The target is the transcription negative regulator ChrR from Gammaproteobacteria.

Target sequence: MLEQEALLARHQWEPLAEGVFIATLYASGEEGPRAALLHYLPGARVANHLHRGFEHILILHGSQQDGAVTYGVGDLVIHRPGTGHDILSVEGCIALGIWEKPVQF

Starting nanobody, numbered sequentially: QLQLVESGGGLVQAGGSMRLSCAASGSISGYVMGWHRQAPGKQRELVAAITSFGTKYDDSVKGRFTISRDNTKNTVYLQMNSLKVEDTAVYYCARAVSLFSDEADYWGQGTQVTVSS

Every structure and binding effect here is computed rather than measured.

## Round 1: G30→R and T55→P

Problem: The starting binder, our first parent sequence, has no reliable pose, so its contacts are unknown. Do G30→R in CDR1 and T55→P in CDR2 make it stick better?

Solution: No, predicted binding worsens. No dependable pose emerges to explain why.

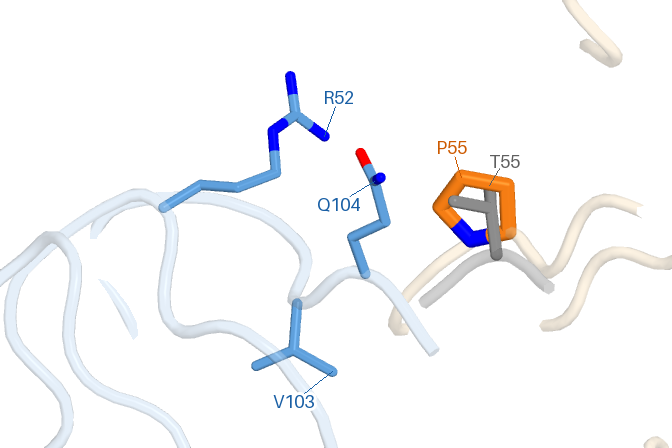
T55→P with target R52, V103 and Q104; close-ups show the old side chain gray, the new orange and target residues blue. Dashes in these pictures mark polar contacts in a single prediction; a bond that most other predictions lack is treated as absent in the text.

## Round 2: F53→Y and L99→W

Problem: Can a variant with F53→Y in CDR2 and L99→W in CDR3 out-bind the parent sequence?

Solution: No, it is predicted to fall short. Its placement stays uncertain, leaving no contacts to interpret.

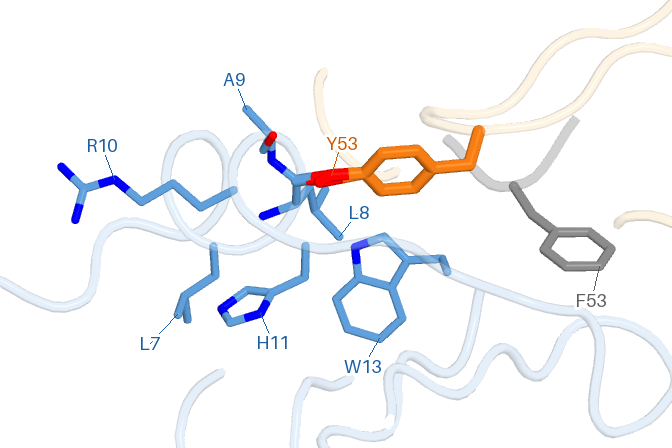
F53→Y with target L7, R10 and W13, the old binder laid onto the new pose.

## Round 3: G30→H and S52→M

Problem: Is pairing G30→H in CDR1 with S52→M in CDR2 an improvement?

Solution: No, it is a predicted step backward, again without a trustworthy pose.

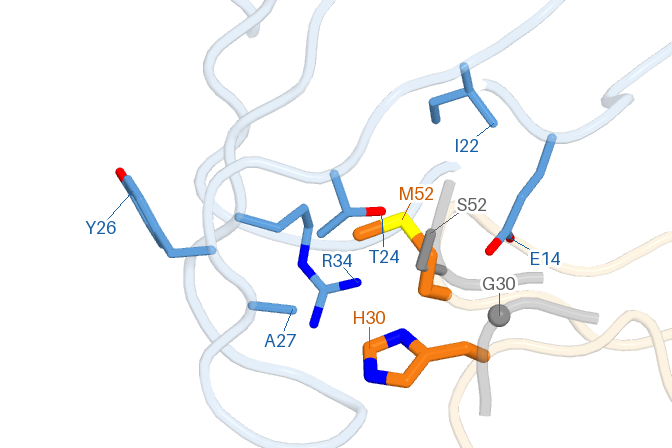
S52→M and G30→H with target E14, T24 and R34.

## Round 4: F53→Y and A96→P

Problem: Neither old residue has known contacts. Does F53→Y, now with A96→P in CDR3, help or harm?

Solution: It helps predicted binding, and both replacements enter the parent sequence. A pose appears: binder Y53 nestles against target L16, I22, W99, V103 and F105, with a backbone hydrogen bond to V103. This greasy patch plausibly suits a ring. Binder P96 makes no lasting contact but may stiffen CDR3. Neither replacement can take the credit alone.

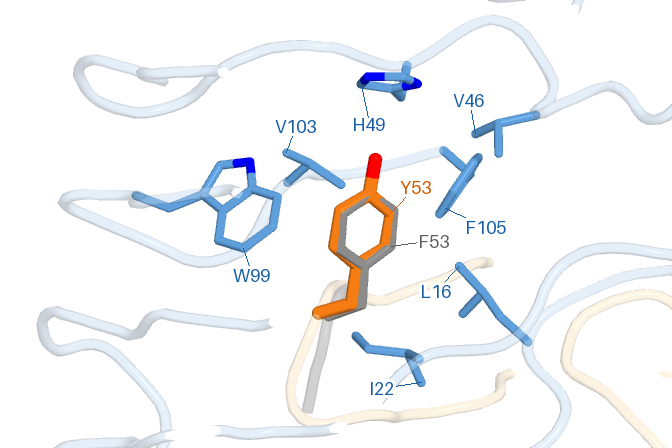
F53→Y with target L16, I22, W99, V103 and F105.

## Round 5: G30→Y and Y53→L

Problem: Binder G30 grazes target E14, while Y53 occupies the hydrophobic patch. Do G30→Y and Y53→L make the binder less effective?

Solution: No, it is predicted to be about equally effective, so the parent sequence stays. Binder L53 keeps the backbone bond and packing against target I22, W99 and F105, but loses packing against L16 and V103. Binder Y30 and T51 now meet target T24 and L16 respectively, perhaps compensating.

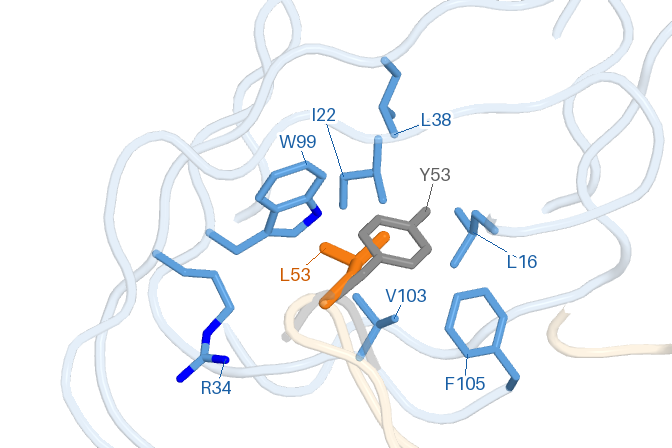
Y53→L with target L16, I22, W99 and F105.

## Round 6: Y31→N and G54→F

Problem: Binder Y31 in CDR1 brushes target E14, and G54 in CDR2 skims target P102 and V103. Would Y31→N and G54→F be worth keeping?

Solution: No, predicted binding declines sharply and the pose becomes unreliable. Phenylalanine may crowd a turn that needs glycine, though losing the tyrosine could also matter.

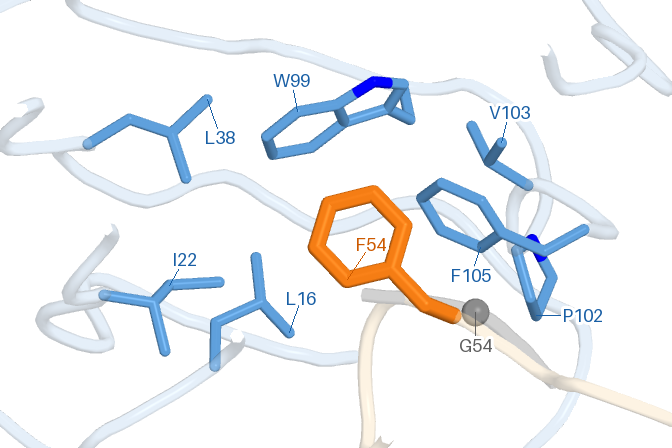
G54→F with target P102, V103 and F105.

## Round 7: V32→I and L99→F

Problem: Binder V32 grazes target P15. Binder L99 rests against target L16 and F105 and shares a backbone hydrogen bond with L16. Do V32→I and L99→F make the binder stick better?

Solution: No, computed binding is far worse, with no settled pose. Both side chains grow, so either may exceed the available space.

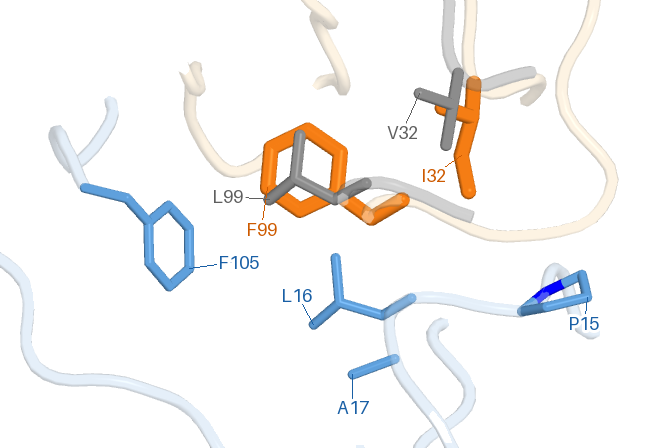
L99→F and V32→I with target P15, L16, A17 and F105.

## Round 8: T51→I and V97→K

Problem: Binder T51 in CDR2 lightly touches target L16, as V97 in CDR3 does target P15. Can T51→I with V97→K out-bind the parent sequence?

Solution: Yes, the prediction says it can, and both carry forward. Binder I51 brushes target L16 and I22, while K97 still grazes P15. Nearby, binder S52 gains packing against target T24, and Y53 a hydrogen bond to target H49. The pair may help by seating CDR2 better.

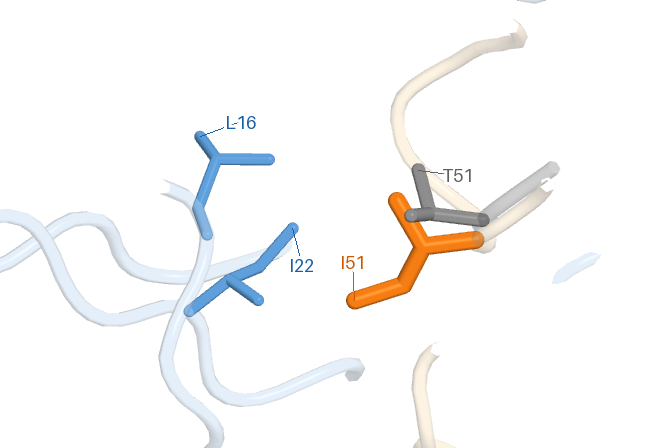
T51→I with target L16 and I22.

## Round 9: S52→G

Problem: Binder S52 sits against target T24 and hydrogen-bonds to it, with a backbone hydrogen bond to target R34 too. Is S52→G an improvement?

Solution: No, it is a modelled step backward. The R34 bond survives, but the T24 contacts vanish, as does the bond from binder Y53 to target H49. Serine's small hydroxyl side chain probably anchors the loop.

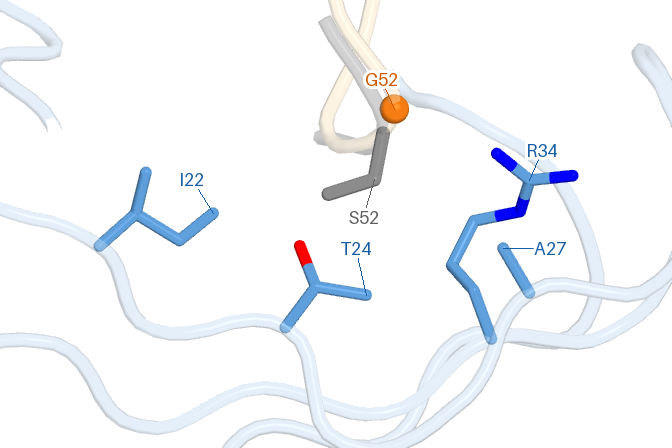
S52→G with target T24 and R34.

## Round 10: T55→V and F100→N

Problem: Binder T55 pairs its backbone with target V103 and F105, while F100 in CDR3 lies against target A17, A47 and F105. Do T55→V and F100→N help or harm?

Solution: They harm predicted binding badly, leaving no credible pose. Polar asparagine likely suits that nonpolar surface poorly, and valine may unsettle CDR2.

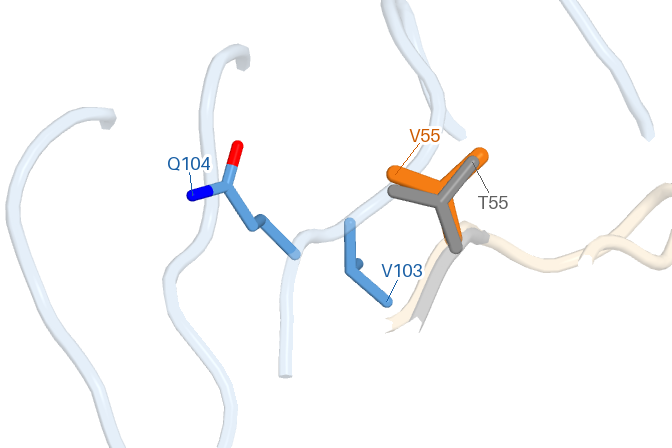
T55→V with target V103 and Q104.

## Round 11: V32→A and K56→R

Problem: Binder V32 just reaches target P15, and K56 in CDR2 leans on target F105. Do V32→A and K56→R make the binder less effective?

Solution: No, it is predicted to be more effective, and both join the parent sequence. Binder A32 grazes target E14, and R56 keeps the F105 contact. Arginine's flat tip may suit the aromatic ring, but these similar contacts don't explain the gain.

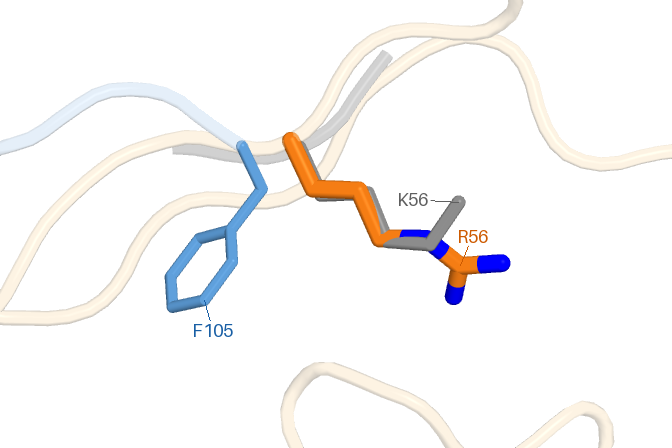
K56→R with target F105.

## Round 12: R56→L and K97→M

Problem: Binder R56 lies on target F105, and K97 brushes target E14 and P15. Would R56→L and K97→M be worth keeping?

Solution: No, computed binding declines steeply. Binder L56 still meets F105, M97 grazes only P15, and S52 loses its packing against target T24. Both replacements remove positive charge, which may matter against this acidic target.

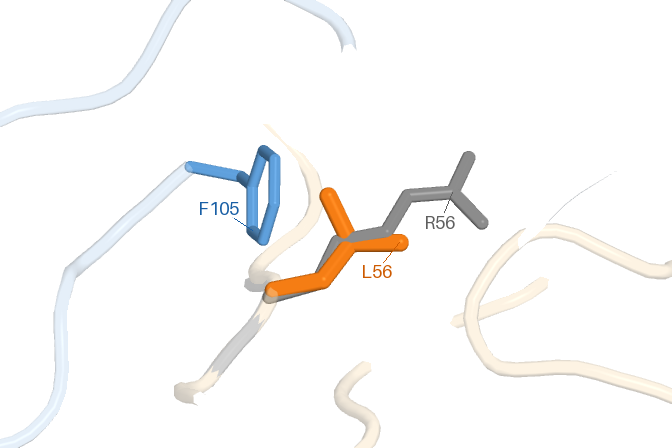
R56→L with target F105.

## Round 13: G54→M and F100→W

Problem: Binder G54 skims target P102 and V103, and F100 covers target A17, A47 and F105. Do G54→M and F100→W make the binder stick better?

Solution: No, predicted binding is much worse and the pose is in doubt. Extra bulk at either site could prevent a close fit.

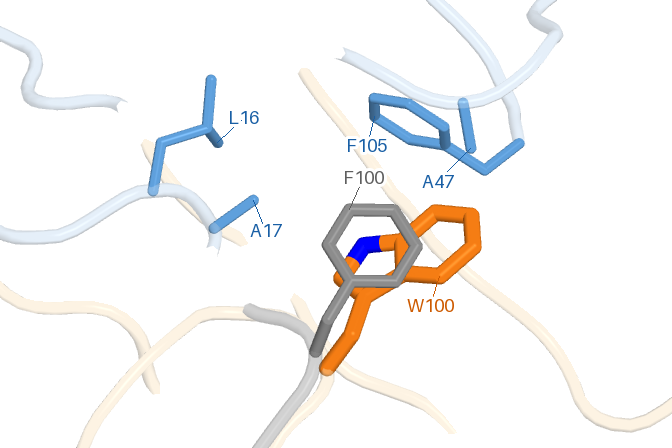
F100→W with target A17, A47 and F105, the variant laid onto the earlier pose.

## Round 14: Y53→I

Problem: Binder Y53 contacts target L16, I22, V46, W99, V103 and F105, and hydrogen-bonds to H49 and the V103 backbone. Can the Y53→I variant out-bind the parent sequence?

Solution: Yes, it is predicted to, and it becomes the parent sequence. Binder I53 keeps only the V103 backbone bond and packing against target I22, W99 and F105. However, target L16 gains packing from binder I51 and a backbone bond with F100. The smaller side chain may let both loops settle closer.

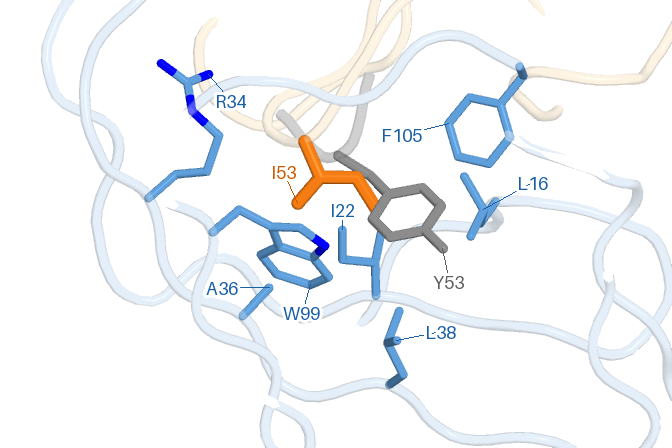
Y53→I with target L16, I22, W99 and F105.

## Round 15: I53→L and R56→K

Problem: Binder I53 sits among target I22, W99 and F105, and R56 also meets F105. Is I53→L with R56→K an improvement?

Solution: No, it is a predicted step backward. Binder L53 adds packing against target V103, but Y31 loses its packing against target E14, and F100 its bond to target L16. Leucine's different branching may shift the loops, or arginine may be missed.

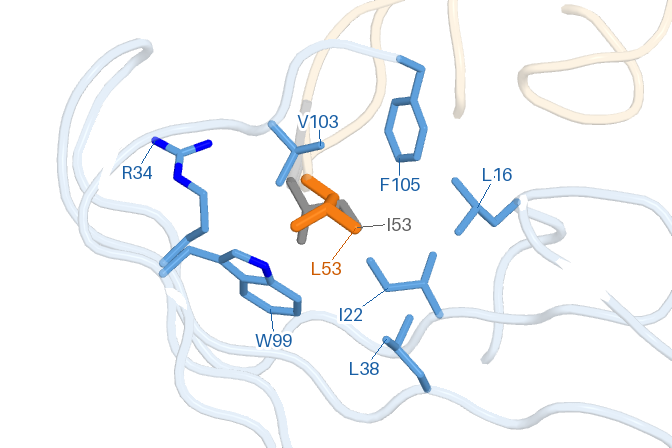
I53→L with target I22, W99, V103 and F105.

## Round 16: G54→N and L99→F

Problem: Binder G54 skims target P102, V103 and F105, while L99 bonds to target L16 and presses against it and F105. Do G54→N and L99→F help or harm?

Solution: They greatly harm predicted binding, and no reliable pose remains. This echoes earlier enlargements at both positions and suggests tight spaces, although none was tested alone.

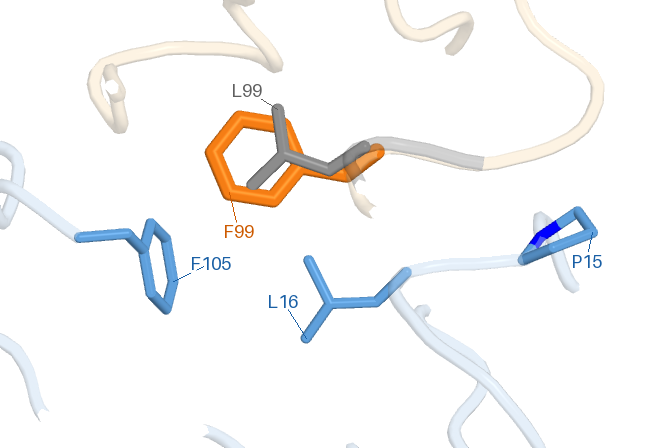
L99→F with target P15, L16 and F105, the variant laid onto the earlier pose.

## Round 17: F100→L

Problem: Binder F100 bonds to the target L16 backbone and covers A17, A47 and F105. Does F100→L make the binder less effective?

Solution: No, predicted binding is about equal, and the parent sequence stays. Binder L100 loses only target A47. Binder Y31 trades packing for a backbone hydrogen bond to target E14, and I51 gains packing against target E14 and I22. An aromatic ring seems dispensable here.

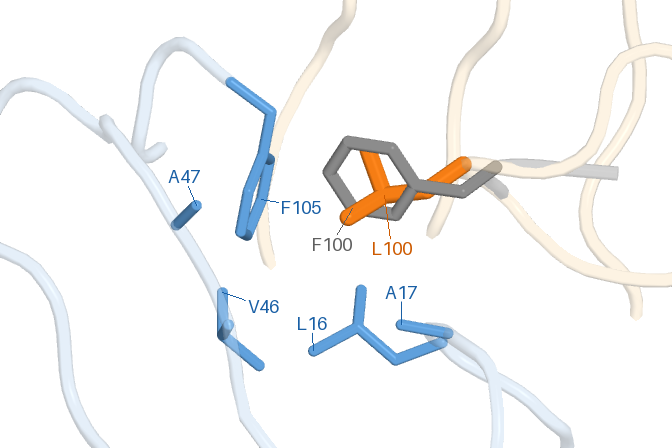
F100→L with target L16, A17, A47 and F105.

## What this target wants

The best design comes from round 14 and carries V32→A, T51→I, F53→I, K56→R, A96→P and V97→K. It is predicted to bind far better than the start, with moderate confidence in its interface.

Final sequence: QLQLVESGGGLVQAGGSMRLSCAASGSISGYAMGWHRQAPGKQRELVAAIISIGTRYDDSVKGRFTISRDNTKNTVYLQMNSLKVEDTAVYYCARPKSLFSDEADYWGQGTQVTVSS

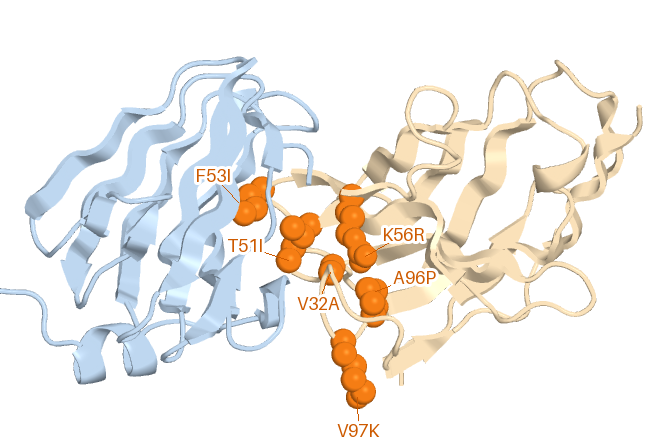
The final complex, with the target pale blue, the binder pale orange and side chains that differ from the start as orange spheres.

The predictions favor medium-sized hydrophobic side chains against target L16, I22, W99 and F105: isoleucine at binder positions 51 and 53, leucine at 99, and phenylalanine or leucine at 100. Backbone hydrogen bonds frame this patch, from binder I53 to target V103, T55 to target V103 and F105, and L99 and F100 to target L16.

Around it, they favor serine at binder position 52 to bond with target T24 and, less certainly, arginine at 56, proline at 96 and lysine at 97. Binder Y31, S98 and framework R69 complete the rim at target E14, P15 and E30 respectively.

The predictions disfavor trimming binder S52 to glycine. On evidence from paired replacements only, they also disfavor any side chain at binder position 54, large aromatics at 99, asparagine or tryptophan at 100, and removing the positive charges at 56 and 97.